# Side-chain choices for a nanobody against UPF0102 protein A2Z11_01540

The target is UPF0102 protein A2Z11_01540: MVDKQKTGKKGEDLAVLLLRKEGYKILDRNFHSRFGEIDIVAIDGDTLVFVEVKTRWSKEYGRPEESISPRKIRSITKVGQYYVAIREGLPQSERIDLVAIEIDENGKVARKELIKNISGW

The starting nanobody, numbered sequentially rather than by an antibody scheme: EVQLVESGGGLVQPGGSLTLSCAASGFIFALNNFAWYRQAPGKKRELVAAIQRSGTTKYMDSVKGRFTISRDNAKNSVYLQMNSLRAEDTAVYYCARVLLFFTGLDSWGQGTLVTVSS

Here is the predicted structure of the unmutated complex.
Amino acid sequence: MVDKQKTGKKGEDLAVLLLRKEGYKILDRNFHSRFGEIDIVAIDGDTLVFVEVKTRWSKEYGRPEESISPRKIRSITKVGQYYVAIREGLPQSERIDLVAIEIDENGKVARKELIKNISGW
Amino acid sequence: EVQLVESGGGLVQPGGSLTLSCAASGFIFALNNFAWYRQAPGKKRELVAAIQRSGTTKYMDSVKGRFTISRDNAKNSVYLQMNSLRAEDTAVYYCARVLLFFTGLDSWGQGTLVTVSS
């Protein structure tokens, strides 16, 4: 039997597909700055959305986290403030969403969830 | 240099009204979020009201319906209209530039004192 291989990039590809299916427009992936990175930047209607992707394999006991730590929220915030400063034509409303993906031992998606507005506002 | 200058504080009777103003300079006002914080003697500074660059507002529960935060991008100014003032509203009020999602203060002014007493 071939051992399963954990990959963040496979989780991000699946997250992009989910977001597109939910009607999001993808602006950027893996946006980097000196403050950190944002996995996905998207638009949902009139809202600019910064998306964090969490991936777990089912052999790893437990679910993907369904929240983002305060430290990660601050990092995404600083990167997001930079993003809005250097881009034009963006929506003026912003939020943070989470995509949680669980992949089973056969490499199939066992679960995928989009959790909107996890930063609260 | 980032500057936030508050004005409009003073002494007012319970039930009265005041309007606080905050003149901002040294950065692109329209790209930023703002908040009013207050600090009463012996207490920690607390968020009173906030306004996003979109114009969306948020208020602490005890001031909802009494206070209104607003912004004027043309004048680079933030306002706090305070109505139906109570003794517990007595504090130094600070205008602040805040991070997206209100996850922290970036900078804040010198404050303006509001005293509500008979």
């Amino acid at each position: 039997m071939v051992d399963k291989q954990k990959t963040g990039k496979k989780g991000e590809d699946l997250a992009v597909l989910l977001l597109r299916k939910e009607g999001y427009k993808i602006l950027d992936r893996n946006f980097h700055s000196r403050f950190g990175e944002i996995d996905i930047v998207a638009i949902d209607g009139d809202t600019l959305v910064f998306v964090e992707v969490k991936t777990r394999w089912s052999k790893e006991y437990g679910r993907p986290e369904e929240s983002i730590s305060p430290r990660k929220i601050r990092s995404i915030t600083k990167v997001g403030q930079y993003y809005v400063a250097i881009r034009e034509g963006l929506p003026q409303s912003e939020r943070i969403d989470l995509v949680a993906i669980e992949i089973d031992e056969n490499g199939k998606v066992a679960r995928k969830e989009l959790i909107k507005n996890i930063s609260g506002w | 240099e980032v500057q936030l200058v508050e004005s409009g504080g003073g002494l007012v009777q319970p039930g009265g009204s005041l309007t606080l103003s905050c003149a901002a300079s040294g950065f692109i006002f329209a790209l930023n979020n703002f908040a009013w914080y207050r600090q009463a003697p012996g207490k920690k500074r607390e968020l009173v009201a906030a306004i996003q660059r979109s114009g969306t507002t948020k208020y602490m529960d005890s001031v909802k319906g009494r206070f209104t935060i607003s912004r004027d991008n043309a004048k680079n100014s933030v306002y706090l209209q305070m109505n139906s003032l109570r003794a517990e509203d007595t504090a130094v009020y600070y205008c602040a530039r805040v991070l997206l999602f209100f996850t922290g203060l970036d900078s804040w002014g010198q404050g303006t004192l509001v005293t509500v007493s008979s």

Every structure and outcome here is computed, with each verdict drawn from a prediction of the interface and none from a laboratory measurement.

## 1. Q52K

The starting design has no reliable placement on the target, so Q52, in the binder's CDR2, has no contacts to describe. What happens when this neutral amide becomes a longer, positively charged lysine?

Prediction: The mutant outperforms the start in silico and becomes the best design so far. K52 lies against target W121 and hydrogen-bonds to its backbone. Lysine probably suits the spot because its hydrocarbon stem can rest on tryptophan while its amine reaches a backbone oxygen.

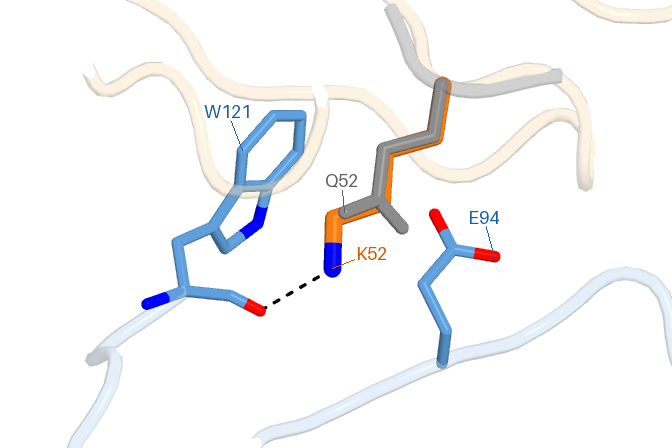
Q52K near target E94 and W121, with the old side chain gray, the new one orange and target residues blue. Throughout, dashed lines are the polar contacts of just the one model drawn; the text goes by what most predictions agree on, which may be fewer bonds.

## 2. T57F

Binder T57, also in CDR2, only grazes target W121. How does an aromatic ring fare here?

Prediction: Predicted binding is essentially unchanged, and T57 stays. F57 makes no more than glancing contact with W121 either, while binder T56 loses its packing against that residue. The extra bulk apparently finds little to engage.

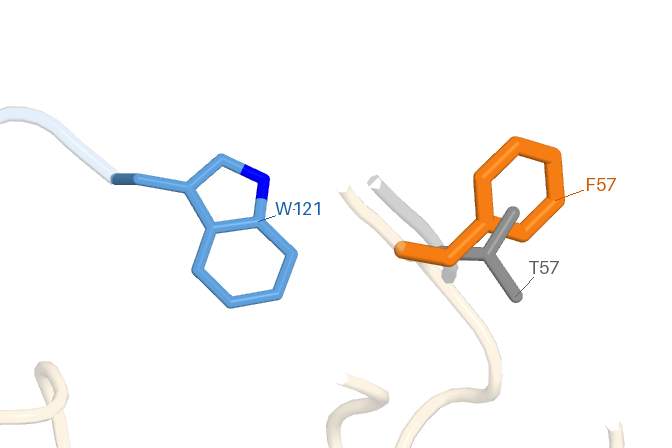
T57F beside target W121.

## 3. I51P

I51 in the binder's CDR2 likewise just brushes target W121. What follows if it becomes proline?

Prediction: This mutant ranks far worse than the best design so far, so I51 is kept. The nanobody can no longer be placed with confidence. So faint a contact hardly explains the loss; more likely proline, with its restricted backbone and missing amide hydrogen, distorts the start of CDR2.

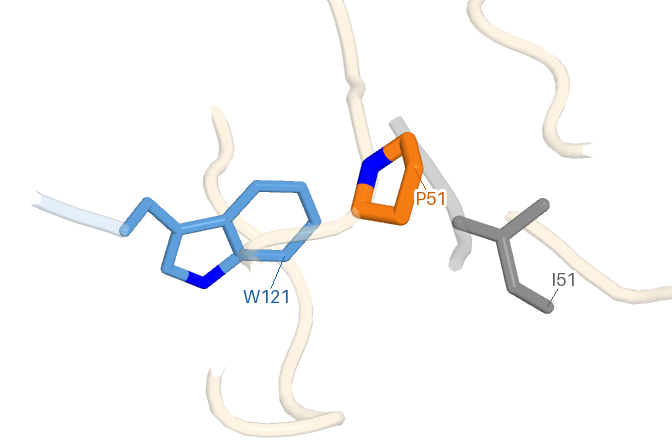
I51P laid onto the earlier design's pose, with target W121.

## 4. F101G+T103I

In the binder's CDR3, F101 nestles against target F50, T77, E94, R95, I96 and S119, and binder T103 hydrogen-bonds to target T77. What comes of glycine at the first position and isoleucine at the second?

Prediction: Predicted binding is greatly reduced, and neither change is kept. No dependable complex emerges. Glycine removes a well-surrounded ring and isoleucine removes a hydroxyl, so either or both could be responsible.

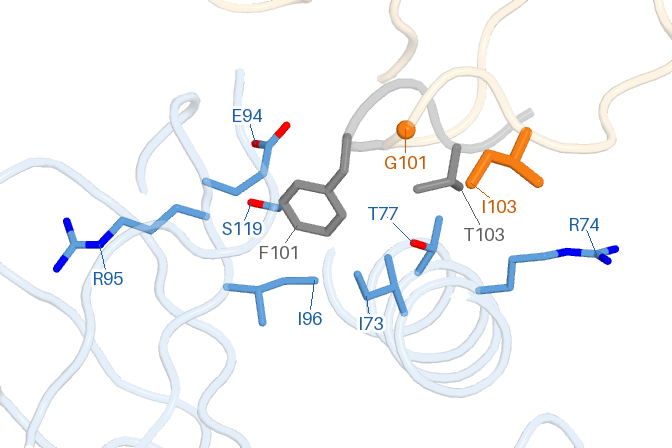
F101G+T103I overlaid on the earlier design's pose, with target I73, R74, T77, E94, R95, I96 and S119.

## 5. T57M

Binder T57 still sits at the fringe of target W121. Does a flexible, hydrophobic methionine make a difference?

Prediction: The mutant ranks about level with the best design so far, which keeps its threonine. M57 has no consistent partner on the target. With threonine, phenylalanine and methionine faring alike, this position seems to contribute little to the interface.

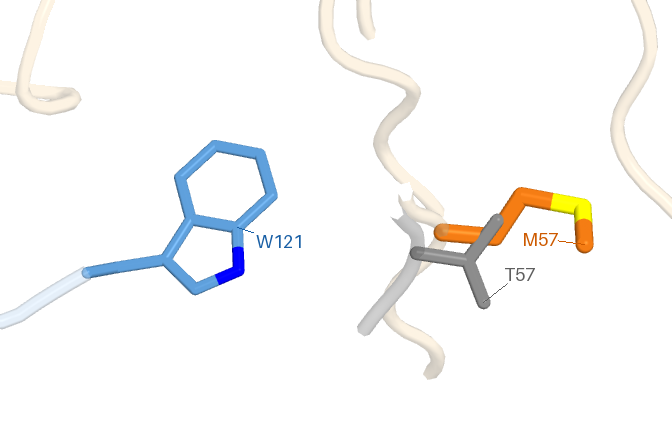
T57M beside target W121.

## 6. R53L

R53 in the binder's CDR2 rests against target V84 and Q92, hydrogen-bonds to the backbone of P91 and Q92, and forms a salt bridge with E94. How does leucine compare?

Prediction: It underperforms by a wide margin in silico, and R53 remains. The mutant's position on the target is uncertain. A short, uncharged side chain can supply neither the salt bridge nor arginine's hydrogen bonds, which plausibly anchor this loop.

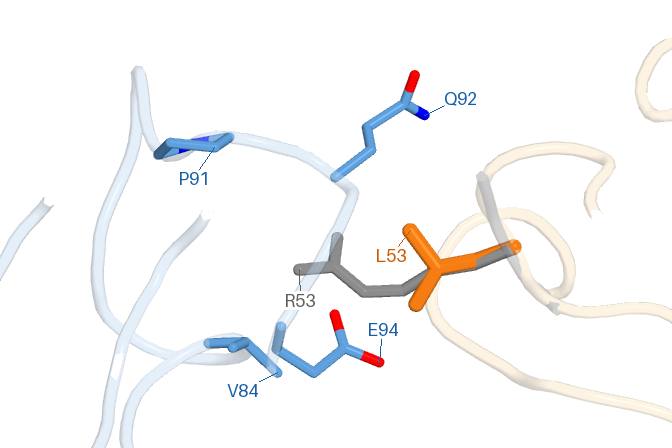
R53L laid onto the earlier design's pose, with target V84, P91, Q92 and E94.

## 7. L100Y

L100 in the binder's CDR3 fits against target G80, Q81 and E94, and its backbone hydrogen-bonds to Q81. What does tyrosine do in its place?

Prediction: The ranking is much worse, so leucine is retained. No trustworthy binding geometry is found. G80 has no side chain and presumably leaves a hollow on the target helix that accepts leucine but is too tight for a rigid ring with a polar tip.

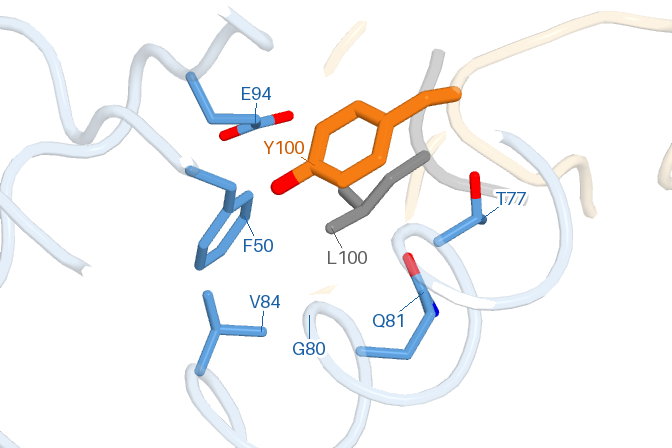
L100Y overlaid on the earlier design's pose, with target F50, T77, G80, Q81, V84 and E94.

## 8. G104L

G104, farther along the binder's CDR3, makes no lasting contact with the target. What is the effect of giving it a leucine side chain?

Prediction: Predicted binding is improved, and G104L joins Q52K in the best design so far. L104 leans on target R74 and K78, whose long stems likely offer a nonpolar surface despite their charged tips. Elsewhere, binder L31 gains a backbone hydrogen bond to target Q81 and contact with A85, while binder R53 loses its hydrogen bond to the backbone of target Q92. Some of the benefit may therefore come from a small shift in how the nanobody sits.

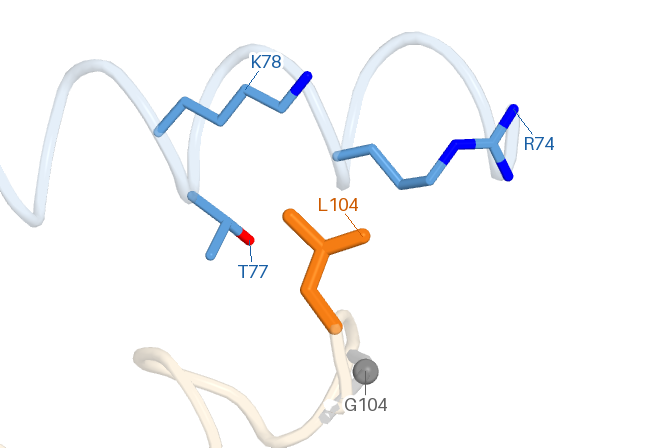
G104L with target R74, T77 and K78.

## 9. L99I

L99 in the binder's CDR3 lies against the target helix at T77 and Q81. Does it matter if leucine becomes its isomer, isoleucine?

Prediction: The mutant ranks far worse and is set aside. It has no well-defined pose, so contacts cannot show why. One possibility is that isoleucine, branching nearer the backbone, crowds the loop or meets the helix at a poorer angle.

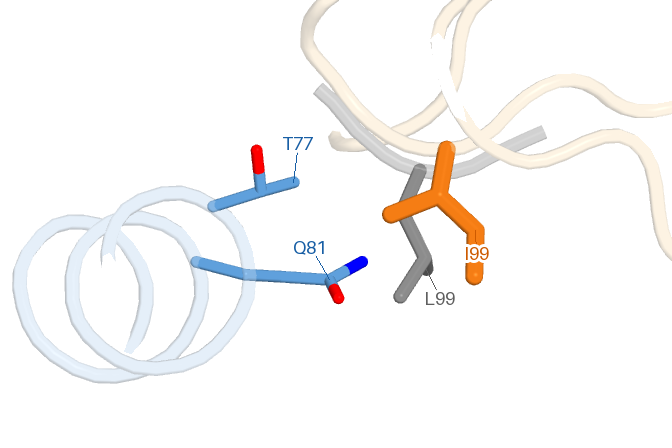
L99I with target T77 and Q81.

## 10. L104F

Binder L104 now touches target R74 and K78. How does the larger, flatter phenylalanine perform there?

Prediction: Phenylalanine underperforms leucine in silico, and L104 is kept. F104 holds no steady contact with the target. Hydrophobicity alone seems insufficient, and a branched aliphatic group may fit these two side chains better than a stiff ring.

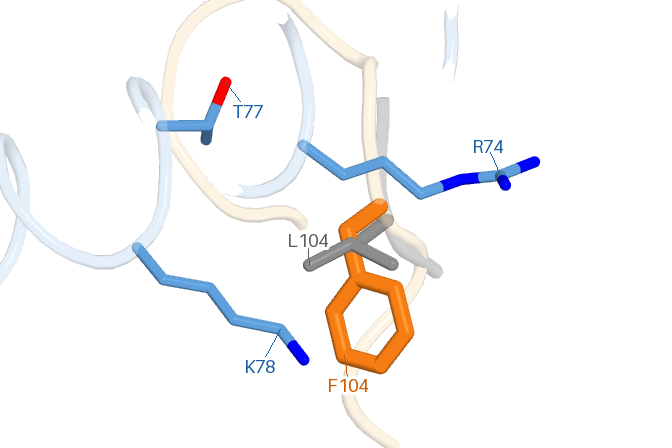
L104F with target R74, T77 and K78.

## 11. S54G

S54 in the binder's CDR2 sits against Q92 in a target loop. What happens when its small side chain is removed?

Prediction: Predicted binding is sharply reduced, so serine stays. G54 forms a backbone-to-backbone hydrogen bond with target Q92, and the contacts do not account for the drop. Glycine's extra freedom might loosen the turn next to binder R53.

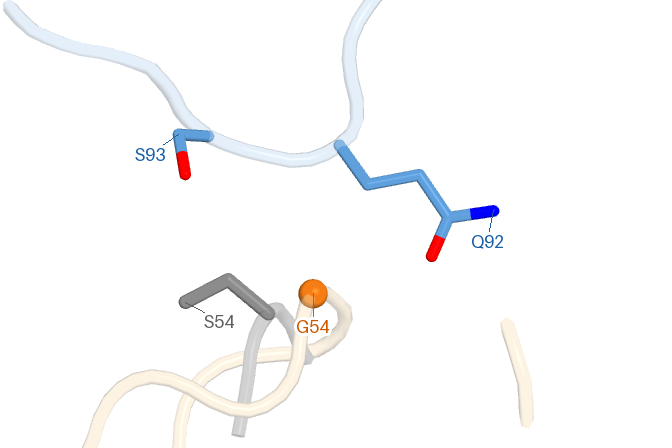
S54G with target Q92 and S93.

## 12. K52L+L100F

Binder K52 rests on target W121 and hydrogen-bonds to its backbone. Binder L100 contacts target G80, Q81 and E94, with a backbone hydrogen bond to Q81. Where do leucine at 52 and phenylalanine at 100 leave the design?

Prediction: It ranks far worse than the best design so far, and both changes are dropped. The modelled complex is unreliable. Losing lysine's amine could matter, as could a ring at 100, echoing L100Y, but the two effects cannot be separated.

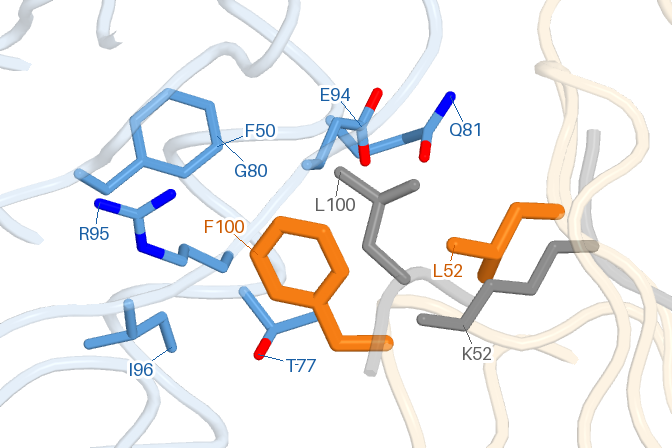
K52L+L100F with target F50, T77, G80, Q81, E94, R95 and I96.

## 13. L100E+F101P

Binder L100 meets target G80, Q81 and E94, while its neighbour F101 spans target F50, T77, E94, R95, I96 and S119. What if the pair becomes glutamate and proline?

Prediction: The mutant heavily underperforms in silico, leaving L100 and F101 in place. It settles into no convincing pose. Glutamate would bring a negative charge near target E94, and proline would remove the aromatic ring and constrain the loop; either might be enough.

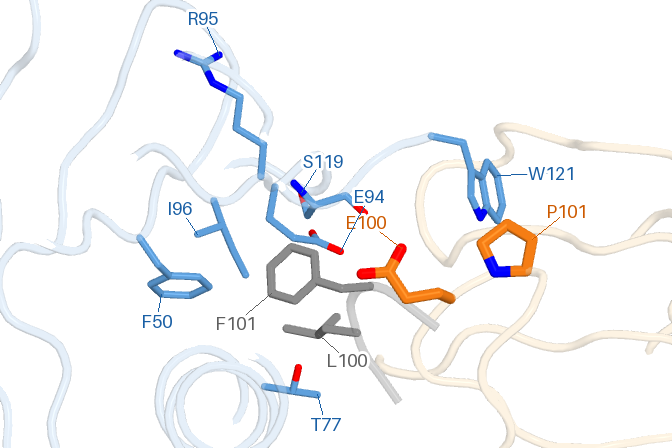
L100E+F101P laid onto the earlier design's pose, with target F50, T77, E94, R95, I96, S119 and W121.

## 14. N32Y+L104I

N32 in the binder's CDR1 scarcely reaches target Q81, and binder L104 lies against target R74 and K78. How do tyrosine at 32 and isoleucine at 104 fare together?

Prediction: Predicted binding is greatly improved, and both changes enter the best design so far. Y32 packs against target Q81, I104 adds target T77 to R74 and K78, and binder L100 gains contact with target F50. Fuller coverage of the helix is a likely reason, though neither change can be credited alone.

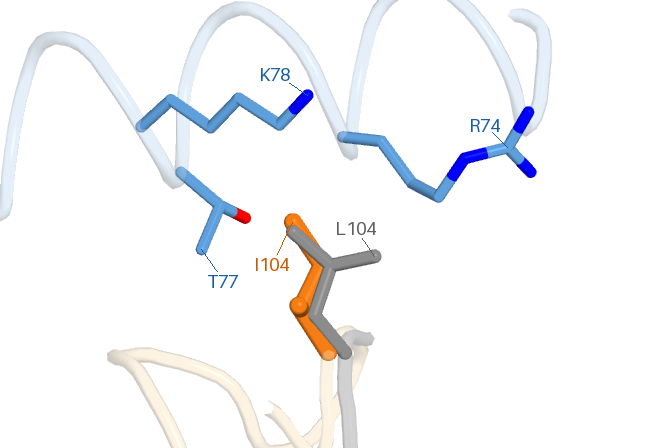
The L104I change with target R74, T77 and K78.

## 15. K58V

K58 in the binder's CDR2 lies alongside target W121. What results when a compact, nonpolar valine takes over?

Prediction: Valine ranks worse, and K58 is retained. V58 still touches W121, so the contacts offer no clear explanation. Lysine's length or positive charge may provide something that valine cannot.

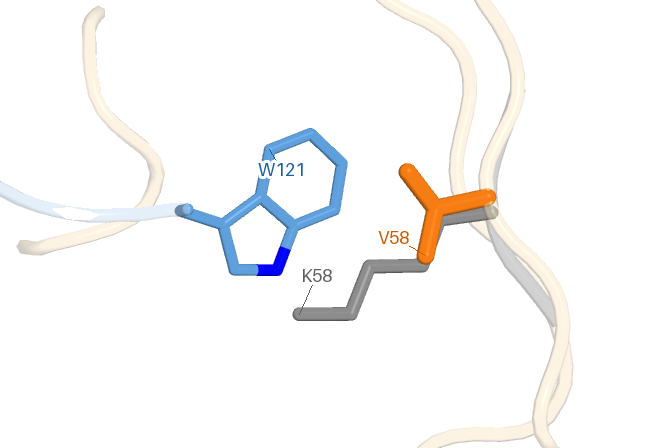
K58V beside target W121.

## 16. K52H+I104D

Binder K52 engages target W121 through packing and a hydrogen bond to its backbone, and binder I104 covers target R74, T77 and K78. What do histidine at 52 and a negatively charged aspartate at 104 bring?

Prediction: Predicted binding is reduced, and neither change is carried forward. H52 stays against W121 but hydrogen-bonds to target E94, while binder K58 takes up a hydrogen bond to the W121 backbone. D104 touches only target R74, with no salt bridge, and binder R53 loses contact with target V84. Thinner packing on the helix may be the cost, although the histidine could also contribute.

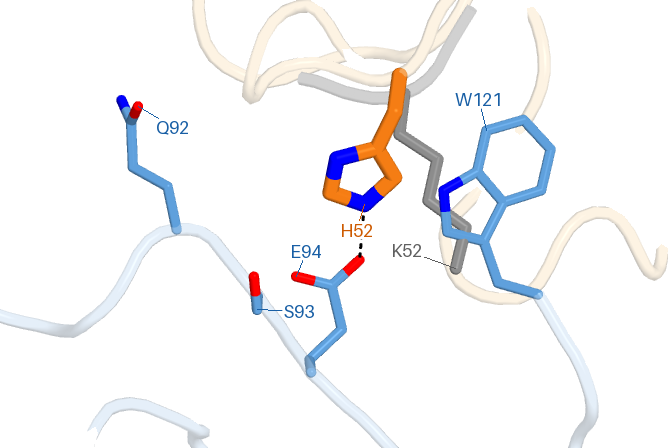
The K52H change with target Q92, S93, E94 and W121.

## What the target wants from a binder

The best design overall comes from mutant 14. Relative to the start it carries N32Y+Q52K+G104I, ranks far better and has a confidently predicted interface.

Its sequence is: EVQLVESGGGLVQPGGSLTLSCAASGFIFALYNFAWYRQAPGKKRELVAAIKRSGTTKYMDSVKGRFTISRDNAKNSVYLQMNSLRAEDTAVYYCARVLLFFTILDSWGQGTLVTVSS

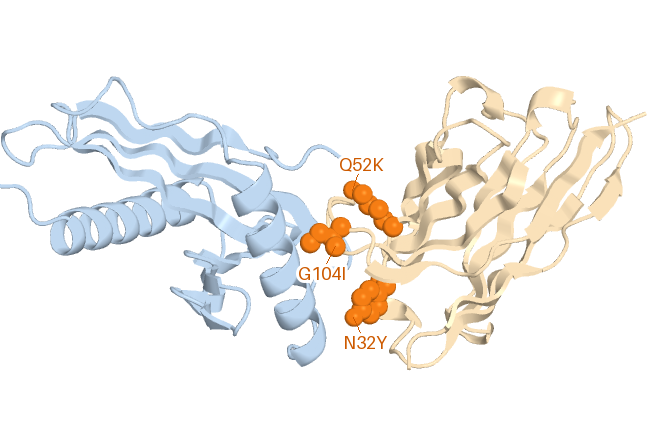
The whole final complex, with the target pale blue, the binder pale orange and the side chains that differ from the start as orange spheres.

The predictions favor a largely hydrophobic CDR3 closely shaped to the target's helix and neighbouring strands. That means leucine at binder positions 99 and 100, and a branched aliphatic residue at 104 against target R74 and K78. The favored design also has F101 reaching target F50 and I96, T103 hydrogen-bonding to target T77, and Y32 of CDR1 on target Q81, though these three binder positions are varied only alongside other changes.

In CDR2, the predictions favor long, basic side chains: binder K52 and K58 against target W121, and binder R53 bridging to target E94 and the backbone of P91. Binder A50, T56 and F102 complete the surroundings of W121. Serine is preferred to glycine at binder position 54, while 57 accepts either larger residue tried without gain.

The binder changes to avoid, on these predictions, are proline at 51, leucine at 53, glycine at 54, valine at 58, isoleucine at 99, and aromatic rings at 100 or 104. Acidic residues at 100 and 104 also look unpromising, though the evidence comes only from paired changes. Along the helix, side-chain shape appears to matter as well as hydrophobicity, down to where a single methyl group branches.